# A minibinder against Pseudomonas NH(3)-dependent NAD(+) synthetase

A phenylalanine on one of the target's helices, surrounded by binder side chains, is the landmark of this site on the NH(3)-dependent NAD(+) synthetase of Pseudomonas. Every structure and binding effect described here is predicted by computation, not measured.

Target sequence: MQAVQREIAQQLKVQAPFKDQAALEAEVARRVAFIQDCLRNSGLKTLVLGISGGVDSLTAGLLAQRAVQELRASTGDEAYRFIAVRLPYETQFDEHDAQASVDFIEPDERHTVNIGPAVKALANEVAAFEGKAAASRDFVLGNTKARMRMVAQYTIAGAAGGLVIGTDHAAEAVISTPLH

Starting binder, 68 residues: MSEKLREYVEAMKKYAKEYKNSDPEVFAILIYLALKKVKKKFPKEESDEIIAAVLEDPEIKEFIRSFR

That phenylalanine is the target's Phe104, and the binder meets it with Tyr8, Ala11, Met12 and Tyr15 of helix 1 and Ala34 and Lys37 of helix 2. Helix 2 also crosses a nonpolar surface formed by the target's Phe18, Leu24, Val28, Val55, Leu58 and Leu62. All substitutions are in the binder. Each variant is made from, and compared with, the best design so far, called the incumbent.

Variant 1. Introducing Y15R and I64L is predicted to lower binding sharply. The binder's Tyr15 lies against the target's Leu58 and Phe104; arginine trades these contacts for hydrogen bonds to the backbone of Gly53 and Asp97. In helix 4, Leu64 loses isoleucine's contact with the target's Gln11. The binder shifts, and the cost cannot be assigned to either substitution.

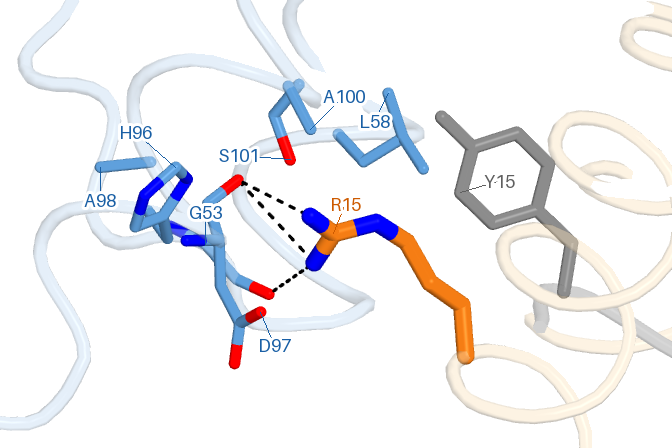
Y15R near the target's Gly53, Leu58 and Asp97, with the old side chain gray, the new one orange and target residues blue. In every panel, a dashed line is a polar contact in that particular model; the description keeps to bonds found in a majority of the models.

Variant 2. Owing to I29F, D48H and F67I, the modelled complex weakens greatly. The binder has no reliable placement, so the new contacts are unknown. Its Ile29 sits among the target's Phe18, Val28, Arg31 and Thr59, where a ring may be too bulky. The other substitutions alter residues touching the target's Met1, Gln5 and Gln11 and could also contribute.

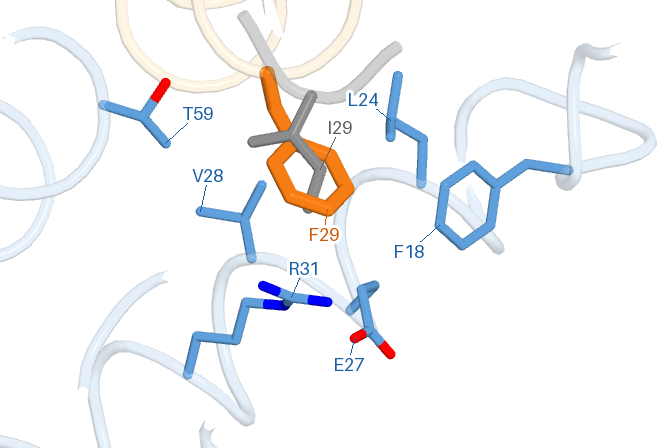
I29F among the target's Phe18, Val28, Arg31 and Thr59.

Variant 3. Once Y32E and K40Q are made, the predicted interaction is strengthened. In helix 2, Tyr32 rests on the target's Leu24, Glu25 and Val28. Glutamate keeps the Leu24 contact and hydrogen-bonds to Gln21, which may outweigh having a like charge near the target's Glu25. Position 40 makes no lasting contact either way, so Y32E is the likelier cause. Both substitutions pass into the new incumbent.

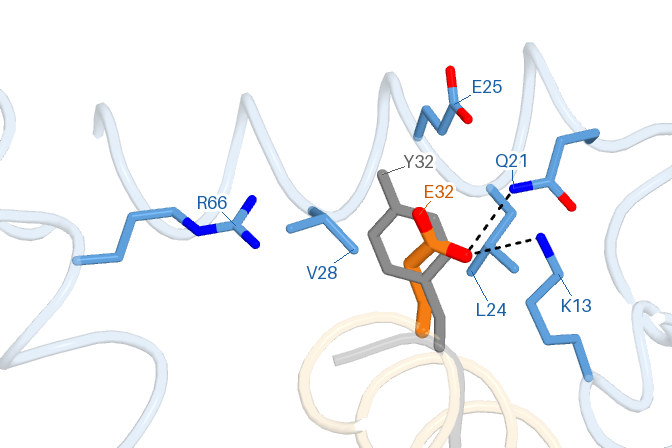
Y32E beside the target's Gln21, Leu24, Glu25 and Val28.

Variant 4. Introducing A11P and E32S is expected to cut binding substantially. Proline only grazes the target's Phe104, which Ala11 touches, and probably distorts helix 1 because it lacks a backbone NH. Ser32 still meets the target's Leu24 but drops the bond to Gln21. The binder moves, and its Tyr15 also leaves Phe104.

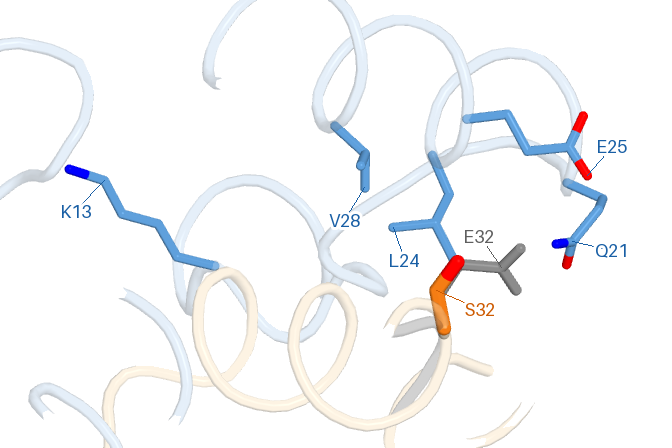
E32S near the target's Gln21, Leu24 and Glu25.

Variant 5. Owing to Y15M and V38F, the complex weakens in the prediction. Met15 keeps tyrosine's contacts with the target's Leu58 and Phe104, and Phe38 reaches Phe104 where valine does not. The binder's Tyr8, however, loses that ring. The contacts give no clear explanation, though crowding around Phe104 is possible. The incumbent stays.

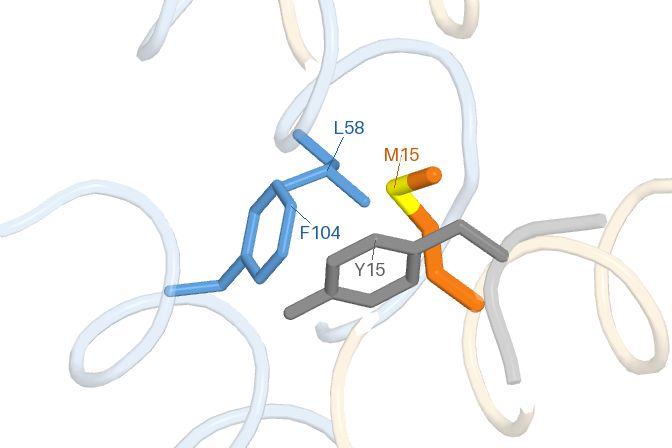
Y15M against the target's Leu58 and Phe104, with the old binder overlaid on the new pose.

Variant 6. Once Y8K, A28L and I64V are made, the computed interaction is severely undermined. Tyr8 touches the target's Phe104 and hydrogen-bonds to Glu106, whereas lysine merely brushes Glu106. Leu28 extends alanine's contact with the target's Phe18 to Pro17 and Leu24, while Val64 lets go of Gln11. The binder is displaced, perhaps because it loses a ring at one spot and gains bulk at another.

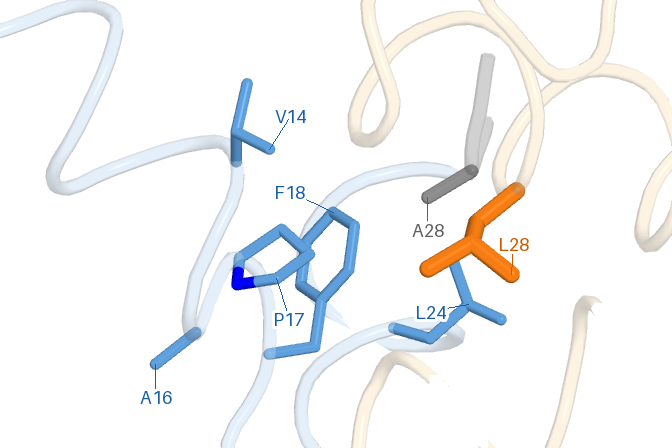
A28L beside the target's Pro17, Phe18 and Leu24.

Variant 7. Introducing Y15H and K41R lowers predicted binding by a wide margin. His15 still touches the target's Leu58 and Phe104 and adds Ala100, and Arg41 keeps lysine's salt bridge to Glu106. Yet the binder repositions, losing contact with the target's Ile8 and Gln11. The local contacts do not explain so large a drop.

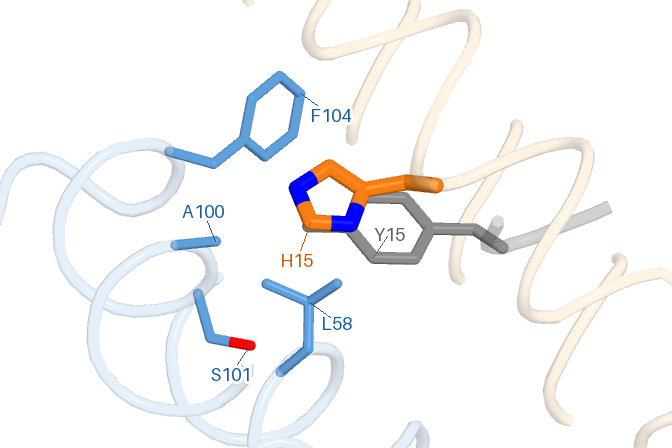
Y15H among the target's Leu58, Ala100 and Phe104.

Variant 8. Owing to L30A and E32Y, the predicted complex is far weaker. No dependable pose emerges. Alanine removes most of the side chain that meets the target's Leu58, and tyrosine replaces the glutamate bonded to Gln21. Since the starting binder docks with Tyr32, L30A is the stronger suspect.

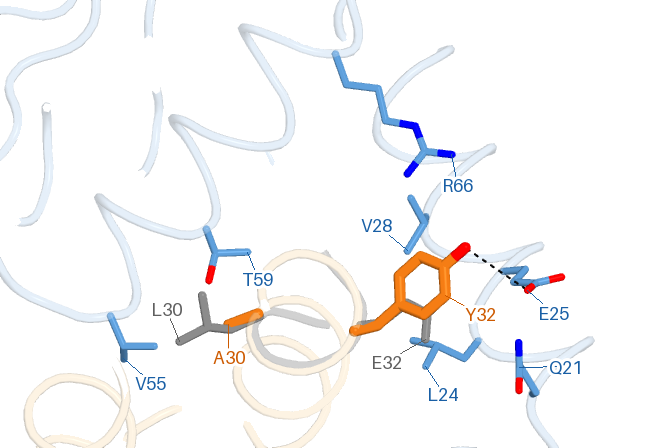
E32Y and L30A with the target's Gln21, Leu24, Glu25, Val55 and Thr59.

Variant 9. Once E25A, E32F and A34G are made, the modelled interaction is badly undermined. The binder's position becomes uncertain. The substitutions remove the acid paired with the target's Arg31, the hydrogen bond to Gln21 and a methyl group against Phe104. Glycine may also loosen helix 2, but these effects cannot be separated.

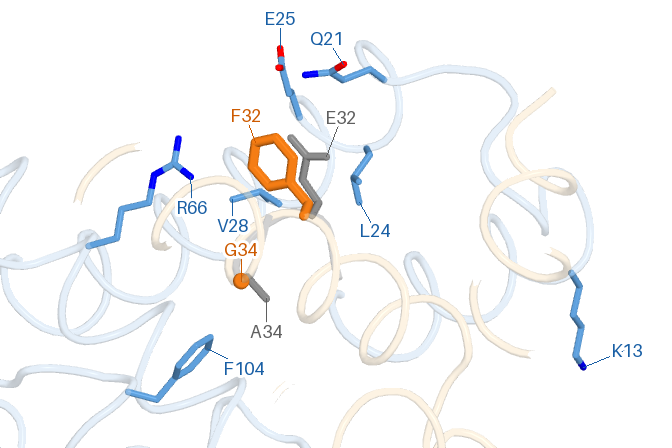
E32F and A34G with the target's Gln21, Leu24, Glu25 and Phe104.

Variant 10. Introducing S22L and F27L is predicted to reduce binding heavily. In the loop after helix 1, Leu22 makes fuller contact with the target's Val55 than serine does. Leu27 loses phenylalanine's faint contact with the target's Leu12. These small differences do not account for the altered pose; Phe27 may instead support the binder's own fold.

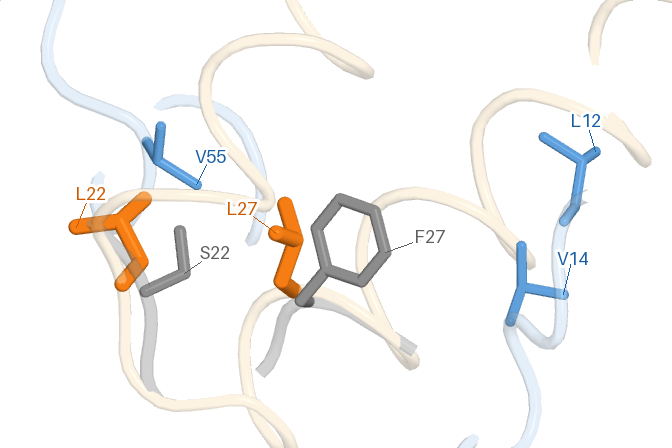
S22L and F27L near the target's Leu12, Val14 and Val55.

Variant 11. Owing to A28G, I31L and E32Y, the computed complex weakens markedly. Gly28 gives up the target's Phe18, and Leu31 gives up Leu12. Tyr32 spreads over the target's Leu24 and Val28 and hydrogen-bonds to Glu25 instead of Gln21. The binder slides, taking its Ala11 and Tyr15 off Phe104, which suggests that changes on helix 2 can unseat helix 1.

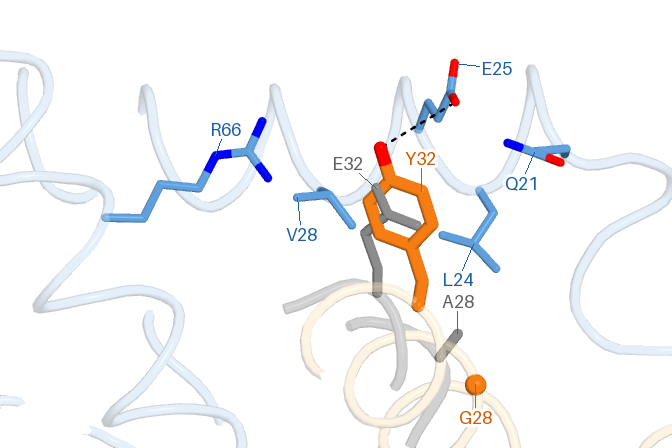
E32Y and A28G near the target's Gln21, Leu24, Glu25 and Val28, with the old binder overlaid on the new pose.

Variant 12. Once Y19F and A34M are made, the interaction is predicted to strengthen. Tyr19 in helix 1 has no persistent contact, but phenylalanine settles on the target's Gly54 and Val55, plausibly because it has no hydroxyl to bury. Met34 offers Phe104 a longer nonpolar side chain than alanine. The binder's Tyr15 gains hydrogen bonds to the backbone of the target's Ala100 and Ser101, although its Lys14 loses a salt bridge to Asp97. The pair shares the credit and is carried forward.

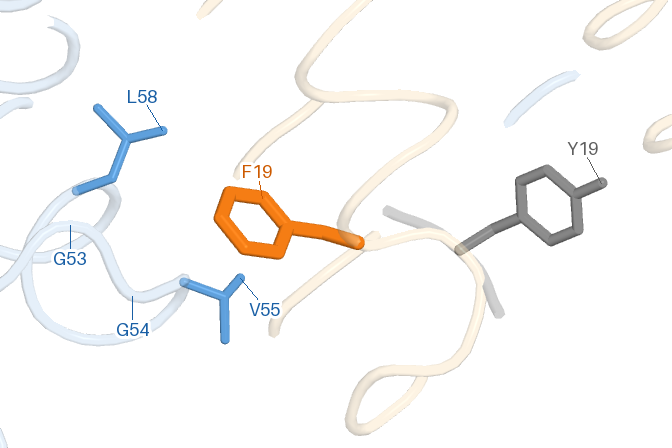
Y19F by the target's Gly54 and Val55, with the old binder overlaid on the new pose.

Variant 13. Introducing I29G and L35F is expected to lower binding drastically. The model finds no trustworthy pose. Glycine removes the side chain lodged among the target's Phe18, Val28 and Arg31, while Phe35 enlarges a residue next to the target's Ala9. With variant 2, this hints that position 29 needs a medium-sized side chain, though neither variant isolates it.

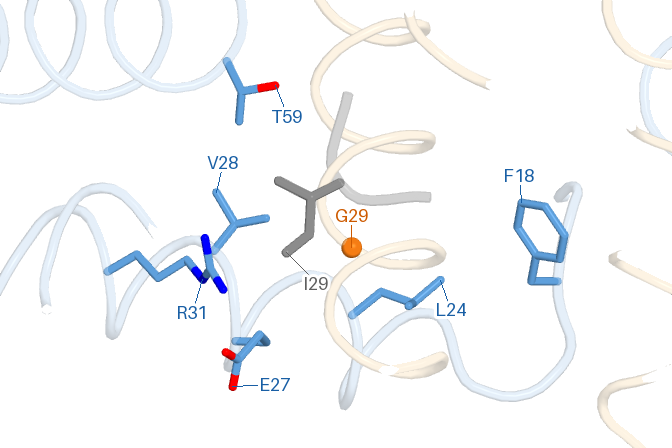
I29G among the target's Phe18, Val28 and Arg31.

Variant 14. Owing to S2T, E18K and R68F, the modelled complex strengthens. The binder's Glu18 sits near the like charge of the target's Asp97; lysine forms a salt bridge there and hydrogen-bonds to the Gly53 backbone. At the C-terminus, Arg68 has no stable partner, whereas phenylalanine lies along the target's Phe18, Lys19, Asp20, Gln21 and Leu24. The binder's Phe67 also gains a main-chain hydrogen bond with Phe18. Position 2 stays off the interface, so E18K and R68F probably supply the gain. All three enter the incumbent.

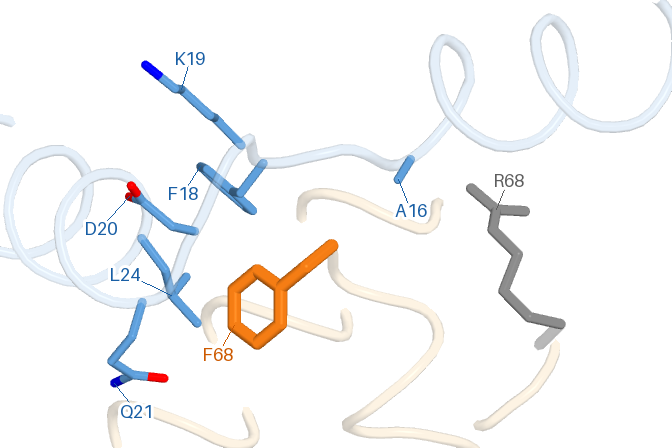
R68F along the target's Phe18, Lys19, Asp20, Gln21 and Leu24, with the old binder overlaid on the new pose.

Variant 15. Once E32K and K36E are made, the predicted interaction is preserved at about the incumbent's level. Lys32 keeps the hydrogen bond to the target's Gln21 and turns the repulsion with Glu25 into a salt bridge. Glu36 pairs with the target's Arg66 but loses lysine's Val28 contact and backbone bond to Arg66. Gains and losses may cancel, and the incumbent is kept.

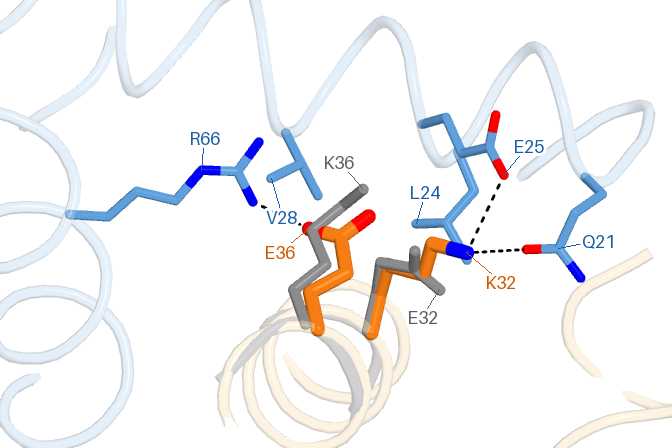
E32K and K36E near the target's Gln21, Glu25, Val28 and Arg66.

Variant 16. Introducing F19V and F68L lowers computed binding steeply. Val19 touches the target's Val55 but no longer Gly54, and Leu68 holds none of phenylalanine's contacts. The binder shifts and its Tyr15 leaves the target's Phe104. Smaller aliphatic side chains seem poor replacements for these rings, at least together.

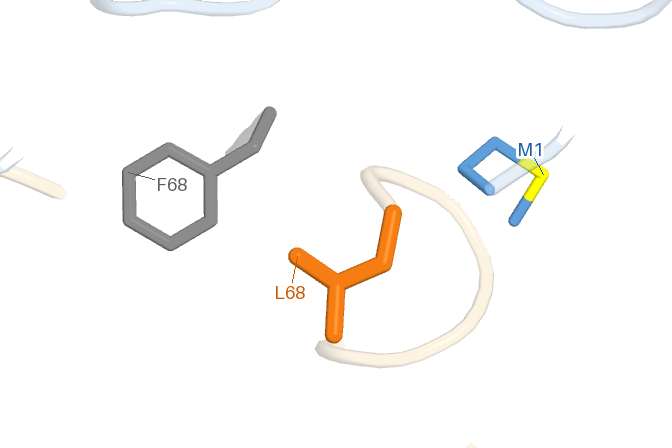
F68L with the target's Met1, and the old binder overlaid on the new pose.

Variant 17. Owing to Y15R and E25L, the complex stays about as stable as before in the prediction. Arg15 lies against the target's Leu58 and Ala100, without tyrosine's Phe104 contact or backbone bonds. Leu25 covers the target's Pro17 and Phe18, shedding both a salt bridge to Arg31 and a like charge near Glu27. Y15R also appears in the much weaker variant 1, so its effect may depend on the accompanying residues. The incumbent is unchanged.

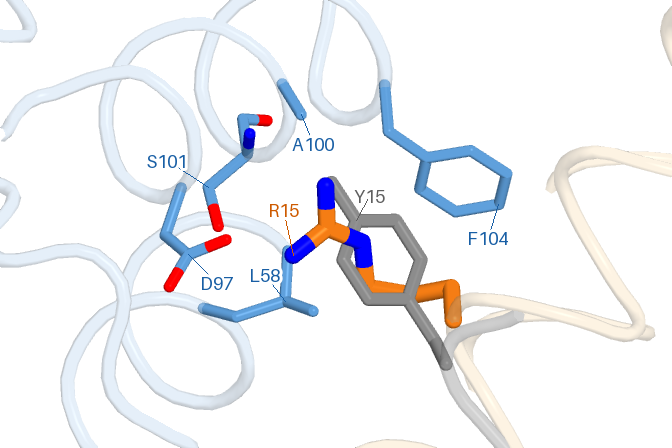
Y15R near the target's Leu58, Ala100 and Phe104.

Variant 18. Once K14S, F19V and A28G are made, the expected interaction is greatly undermined. Ser14 loses a marginal contact with the target's Ala100, Val19 again misses Gly54, and Gly28 scarcely reaches Phe18 and Leu24. The binder's Ala11 and Tyr15 come off the target's Phe104. F19V and A28G each recur in weaker variants, which makes them likelier causes than K14S.

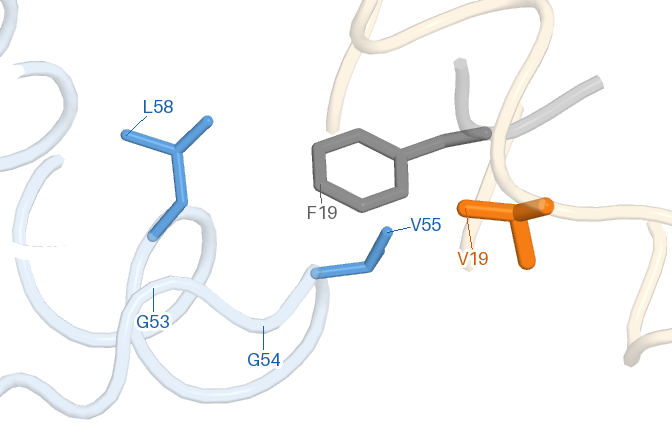
F19V near the target's Gly54, Val55 and Leu58.

The best design overall is variant 14, carrying S2T, E18K, Y19F, Y32E, A34M, K40Q and R68F. It has a confidently modelled interface and is predicted to bind far better than the starting binder.

Final sequence: MTEKLREYVEAMKKYAKKFKNSDPEVFAILIELMLKKVKQKFPKEESDEIIAAVLEDPEIKEFIRSFF

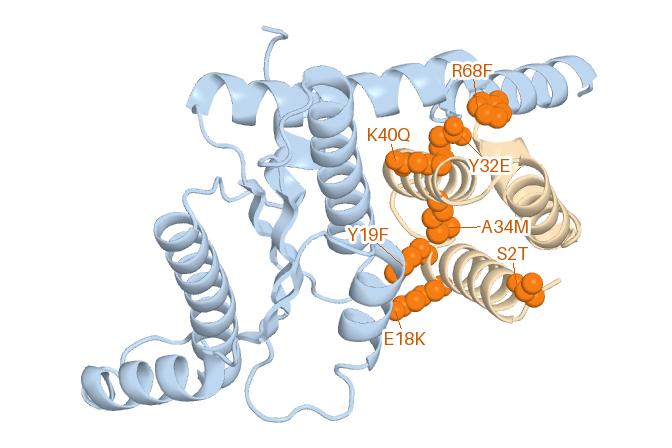
The final complex, with the target pale blue, the binder pale orange and side chains that differ from the start as orange spheres.

The predictions favor a binder that surrounds the target's Phe104 with aromatic and nonpolar side chains, here Tyr8, Ala11, Met12, Tyr15 and Met34. Along helix 2, they favor a small alanine at 28 and medium aliphatic residues at 29 and 30, facing the target's Phe18, Val28 and Leu58. Phenylalanine suits binder position 19, over the target's Gly54 and Val55, and position 68, along the stretch from Phe18 to Leu24.

Among the polar contacts, the favored design places Lys18 opposite the target's Asp97, and Lys37 and Lys41 opposite Glu106. Position 32 appears to want a long polar side chain that reaches the target's Gln21, with lysine tolerated alongside Glu36. The predictions argue against glycine or proline in the contacting helices, against shrinking positions 19, 30 and 68, and against extra bulk at 28 or 29. These preferences are inferred from substitutions made in combination.